The surface covered by this binder was a helical patch on BetI, a transcriptional regulator from Rhodospirillales, where nonpolar side chains lay among polar and charged ones. The binder was a miniprotein of 67 residues, and each mutation was made on the best design so far. All structures and changes in binding came from a computational model that assessed predicted interfaces, and none was measured.

Target sequence: MSRELAKEARRRQLIEATIDGIARKGFTELKIADVAQEAGLSVGIVNFYFKSKDALLIATFKHLVEDYEQHMQAILAKAGKSAAAQLDAMIEADFARTHANRKQVTVWYAFWGETRWRPEFLKLCADLSTSFQIATTETFQALIDEGGYQGLDAGLIARGFNAMIDGLWLDMLLNPKQTDRDTAKASVRAFLAGLFPREFGGKVAAANGNAAA

Starting binder sequence: PTFFAYTAMKLLEKAADYKKKAEETGDPKYARKFKDLLARARKLLEQFKDFDPKNYKKLLKELEALE

With leucine in place of Phe3, in the binder's first helix, the complex was predicted to form about as readily as with the starting design. Neither version could be placed on the target with confidence, so there were no reliable contacts to compare. The starting design was retained.

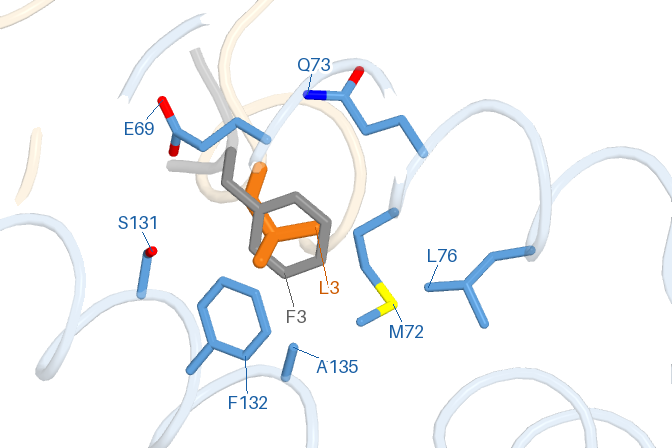
Leucine (orange) in place of binder Phe3 (gray), with target Glu69, Met72, Gln73, Leu76, Ser131, Phe132 and Ala135 in blue. Only one of the repeated predictions is pictured each time, with dashes for its possible hydrogen bonds; the text goes by what most predictions agree on, which may be fewer bonds.

Relative to the starting design, glutamate in place of Lys14 seemed to leave predicted complex formation essentially unaffected. This reversed a charge farther along the first helix, but the binder's position was uncertain with either residue, and the lysine stayed.

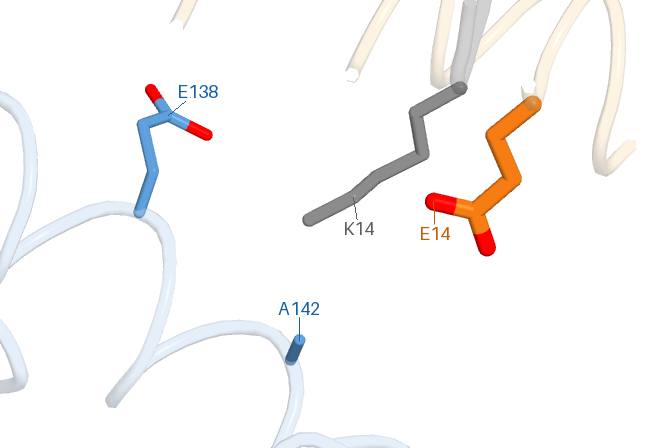
Glutamate in place of binder Lys14, with target Glu138 and Ala142.

With glycine in place of Phe4, the binder was expected to bind far more tightly. It now took up a well-defined position, with the backbone of Gly4 hydrogen bonded to target Ser131. Glycine usually costs a helix some stability, but it also allows a very close approach, and the phenyl ring had probably kept the first helix from settling against the target. This became the best design so far.

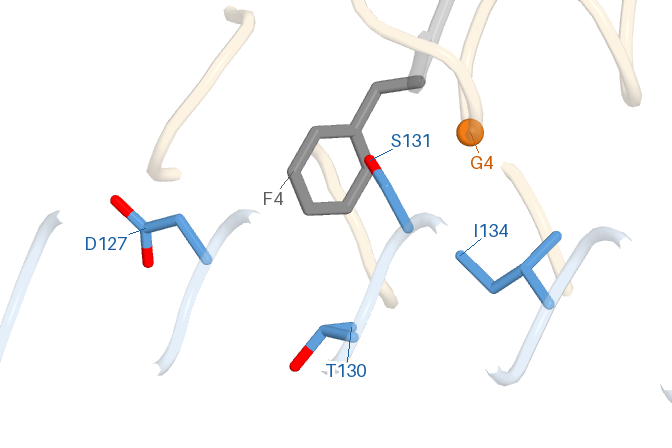
Glycine in place of binder Phe4, with target Asp127, Thr130, Ser131 and Ile134.

When histidine was put in place of Tyr6, the modelled complex formed far less readily. The tyrosine, on the first helix, had rested against target Gln73, whereas the histidine design had no dependable placement at all. The smaller, more polar ring may have offered too little packing surface there. Tyr6 was kept.

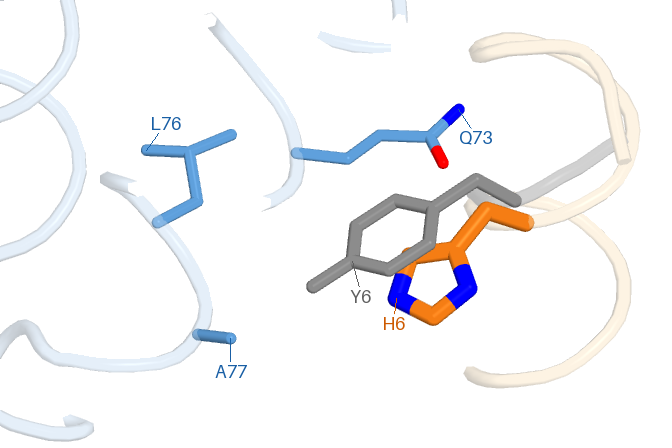
Histidine in place of binder Tyr6, with target Gln73, Leu76 and Ala77.

Compared with the best design so far, phenylalanine in place of Leu11 seemed to strongly disfavor the predicted complex. The leucine had only grazed target Glu138, and the ring packed against it more fully. However, binder Thr7, a turn away on the first helix, lost its packing against target Ile134 and Glu138, and binder Leu44 also came away from that glutamate. The larger side chain apparently made its own contact at its neighbors' expense, and it was not carried forward.

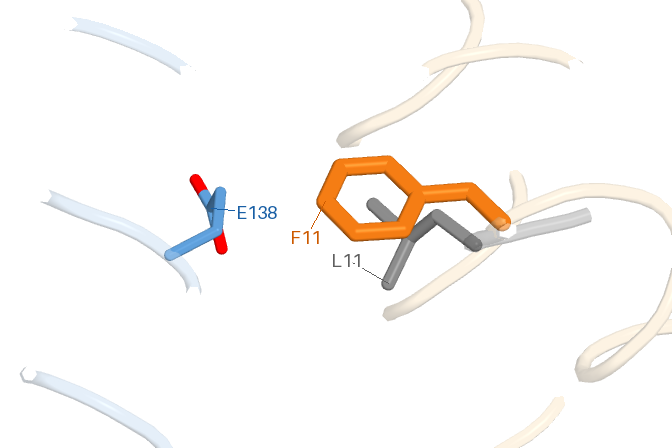
Phenylalanine in place of binder Leu11, with target Glu138.

With alanine in place of Phe48, on the second helix, the binder was expected to bind far less tightly. The ring had lain against target Ile134, while alanine made no consistent contact with the target. Binder Thr7 also lost its hold on that isoleucine, and closer packing of binder Leu11 against target Glu138 did not compensate. Covering the isoleucine seemed to matter, and Phe48 stayed.

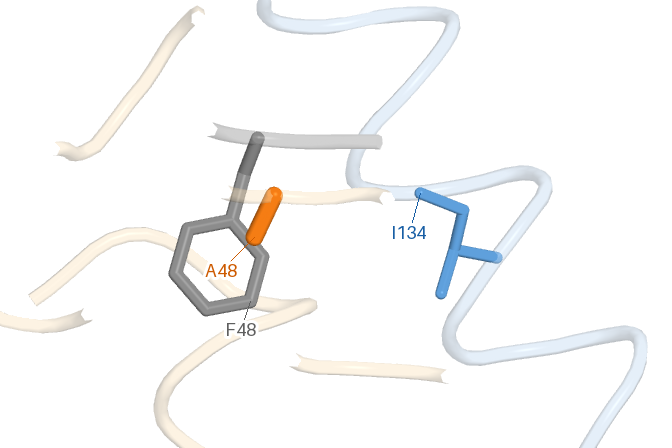
Alanine in place of binder Phe48, with target Ile134.

Once leucine stood in place of Thr7, the complex was predicted to form far less readily. The threonine had fitted against target Ile134, Ala135 and Glu138, but with leucine the binder no longer docked convincingly. Position 7 lay one turn from binder Gly4, on the same closely approaching face, so there was probably no room for a longer side chain. The mutation was dropped.

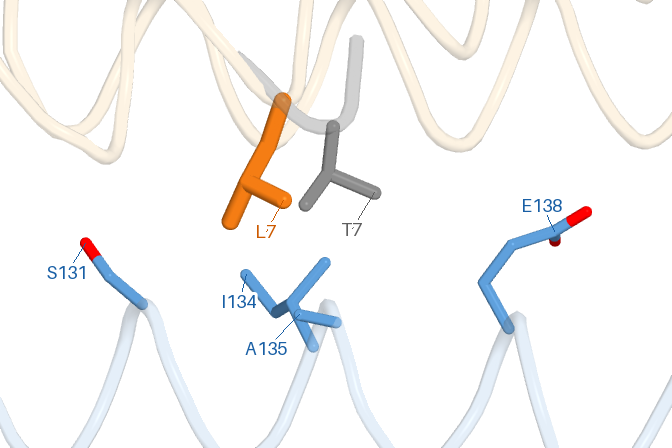
Leucine in place of binder Thr7, with target Ser131, Ile134, Ala135 and Glu138.

Against the best design so far, which still carried only the Gly4 mutation, threonine in place of Phe48 appeared to disfavor complex formation in the model. Threonine just brushed target Ile134, where the ring had packed, although binder Leu11 and Phe51 gained packing against target Glu138 and Ser131, respectively. The setback was smaller than with alanine, perhaps because threonine filled a little more of the vacated space. Phenylalanine was again retained.

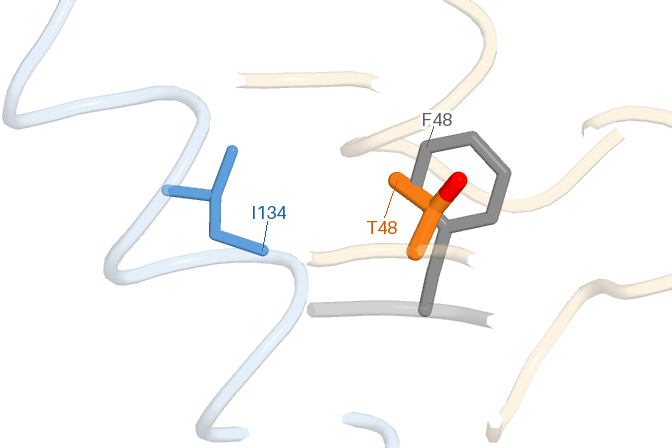
Threonine in place of binder Phe48, with target Ile134.

With leucine in place of Phe3, this time alongside Gly4, the binder was expected to bind more tightly. Leucine preserved the backbone hydrogen bond to target Glu69 and the packing against target Glu69, Met72, Ser131, Phe132 and Ala135, while giving up the ring's contacts with target Gln73 and Leu76. The contacts alone did not explain the gain, though a smaller nonpolar side chain may have fitted more comfortably. The same mutation had made no real difference earlier, presumably because Phe4 had prevented the helix from seating. The design with Leu3 and Gly4 became the best so far.

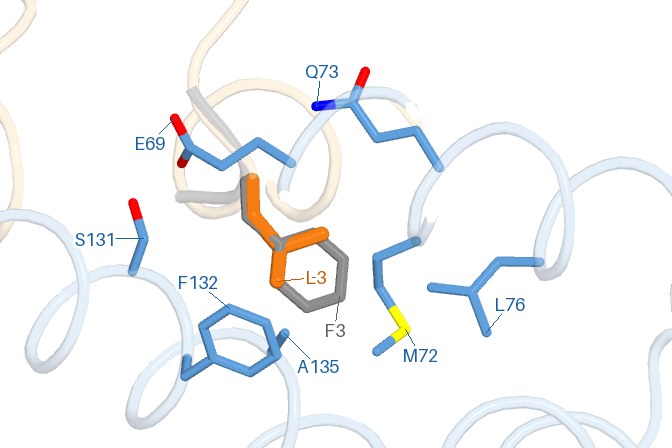
Leucine in place of binder Phe3, with target Glu69, Met72, Gln73, Leu76, Ser131, Phe132 and Ala135.

When alanine was put in place of Leu44, the modelled complex formed more readily. This second-helix position went from packing against target Ile134 to scarcely reaching it, and binder Leu3 lost its packing against target Ser131. In exchange, binder Arg40, a turn from the mutation, settled against target Glu138 and Gln141. Removing bulk may have let that stretch of helix lie more snugly on the target. Ala44 joined Leu3 and Gly4 in the best design so far.

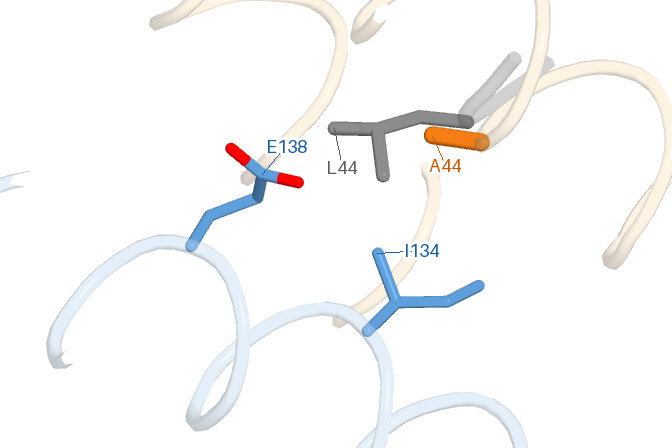
Alanine in place of binder Leu44, with target Ile134 and Glu138.

Relative to that design, glutamine in place of Arg40 seemed to disfavor the predicted complex. Besides packing against target Glu138 and Gln141, the arginine had formed salt bridges with target Glu138 and Asp145. Glutamine, shorter and neutral, lost the bridges and made only glancing contact with Glu138 and Gln141. This acidic end of the patch appeared to reward reach and positive charge, and Arg40 stayed.

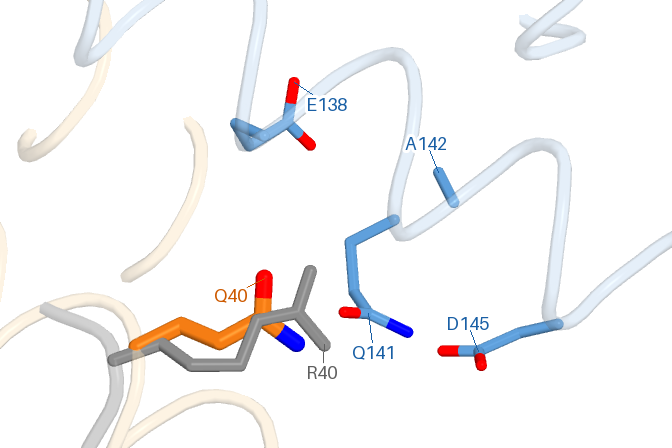
Glutamine in place of binder Arg40, with target Glu138, Gln141, Ala142 and Asp145.

With tyrosine in place of Phe48, the binder was expected to bind less tightly. Both rings packed against target Ile134, so the contacts offered no explanation. One possibility was that the added hydroxyl was partly shielded from water without finding a partner. The mutation was set aside.

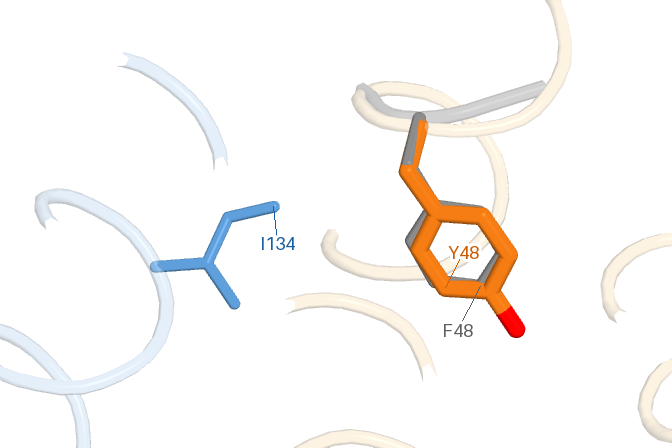
Tyrosine in place of binder Phe48, with target Ile134.

Once valine stood in place of Arg40, the complex was predicted to form far less readily. The arginine had reached target Glu138, Gln141 and Asp145, but the valine design could not be positioned reliably. Valine lacks a charge, as glutamine does, and is also shorter, nonpolar and less at home in a helix, any of which could have deepened the loss. Arginine was kept.

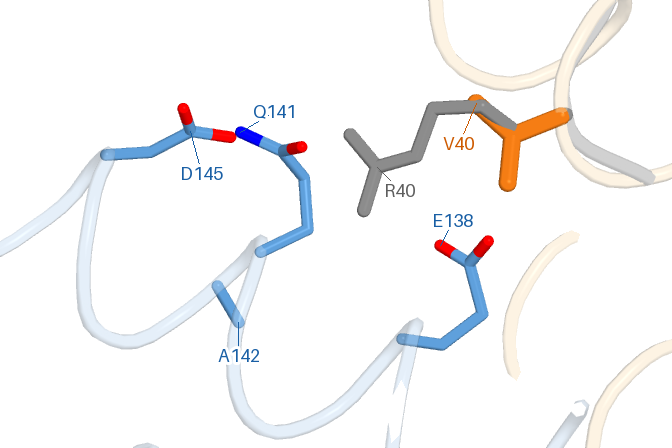
Valine in place of binder Arg40, overlaid on the earlier design's pose, with target Glu138, Gln141, Ala142 and Asp145.

Compared with the best design so far, tyrosine in place of Leu11 appeared to strongly disfavor complex formation in the model. By this stage the leucine packed against target Glu138. Tyrosine did so too and added hydrogen bonding to that residue, including its backbone, while binder Leu3 regained its contact with target Ser131. These gains did not account for the result, but together with the phenylalanine design it suggested that an aromatic ring was too bulky here. Leu11 remained.

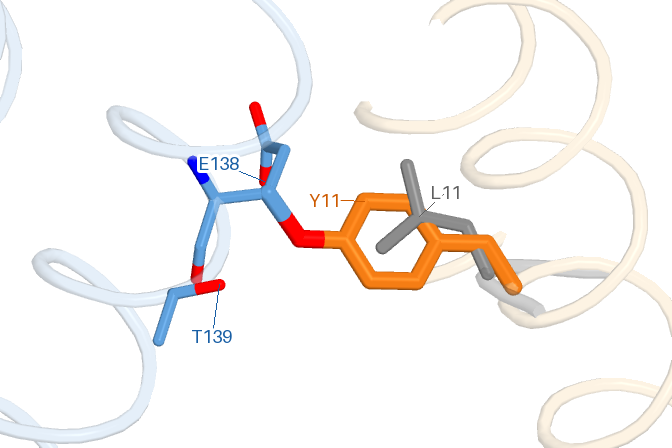
Tyrosine in place of binder Leu11, with target Glu138 and Thr139.

With lysine in place of Leu3, the binder was expected to bind far less tightly. Lysine lay against target Ser131, Phe132 and Ala135, but lost the backbone hydrogen bond to target Glu69 and the packing against Glu69 and Met72. Binder Tyr6 also came away from target Gln73 and Leu76, and binder Arg40 no longer packed against target Glu138. Despite the nearby glutamate, this largely nonpolar site probably tolerated a charge poorly, and the leucine was retained.

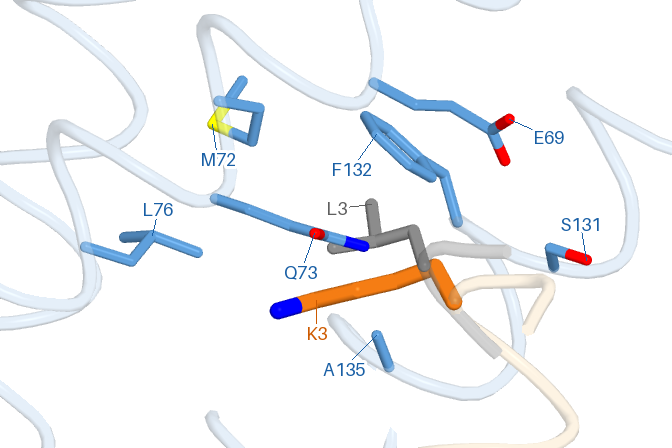
Lysine in place of binder Leu3, with target Glu69, Met72, Gln73, Leu76, Ser131, Phe132 and Ala135.

The best design overall carried leucine in place of Phe3, glycine in place of Phe4 and alanine in place of Leu44. It was predicted to bind far better than the starting design, through a confidently modelled interface.

Final binder sequence: PTLGAYTAMKLLEKAADYKKKAEETGDPKYARKFKDLLARARKALEQFKDFDPKNYKKLLKELEALE

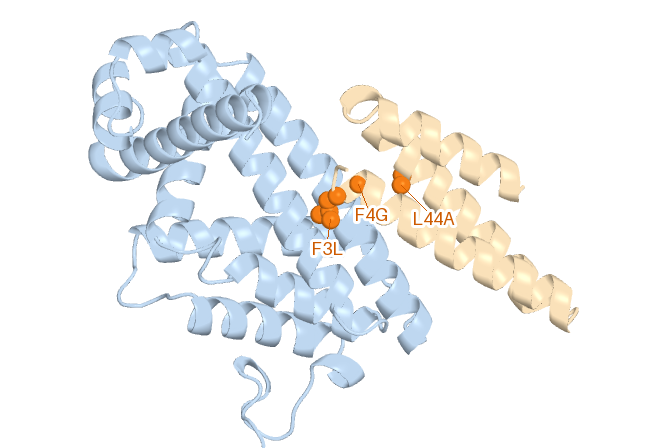
The whole final complex, with the target in pale blue, the binder in pale orange and the side chains that differ from the start as orange spheres.

Taken together, the predictions favored a binder whose first helix could lie close against the target. That meant glycine at position 4, with its backbone bonded to target Ser131, and a compact threonine at position 7 against target Ile134, Ala135 and Glu138. With the glycine present, position 3 did best as a medium-sized nonpolar leucine, reaching target Met72 and Phe132 while its backbone bonded to target Glu69. Tyrosine was preferred at position 6, against target Gln73 and Leu76, and leucine at position 11, beside target Glu138.

On the second helix, the predictions favored a long, positively charged arginine at position 40 for target Glu138 and Asp145, a small alanine at 44, and phenylalanine at 48 to cover target Ile134. They disfavored added bulk at binder positions 4, 7 and 44, aromatic rings at 11, lysine at 3, histidine at 6, shorter neutral residues at 40, and smaller or hydroxyl-bearing side chains at 48. More contact at a single position was a poor guide to predicted binding, which seemed to depend more on whether each side chain left room for the rest of the interface to fit.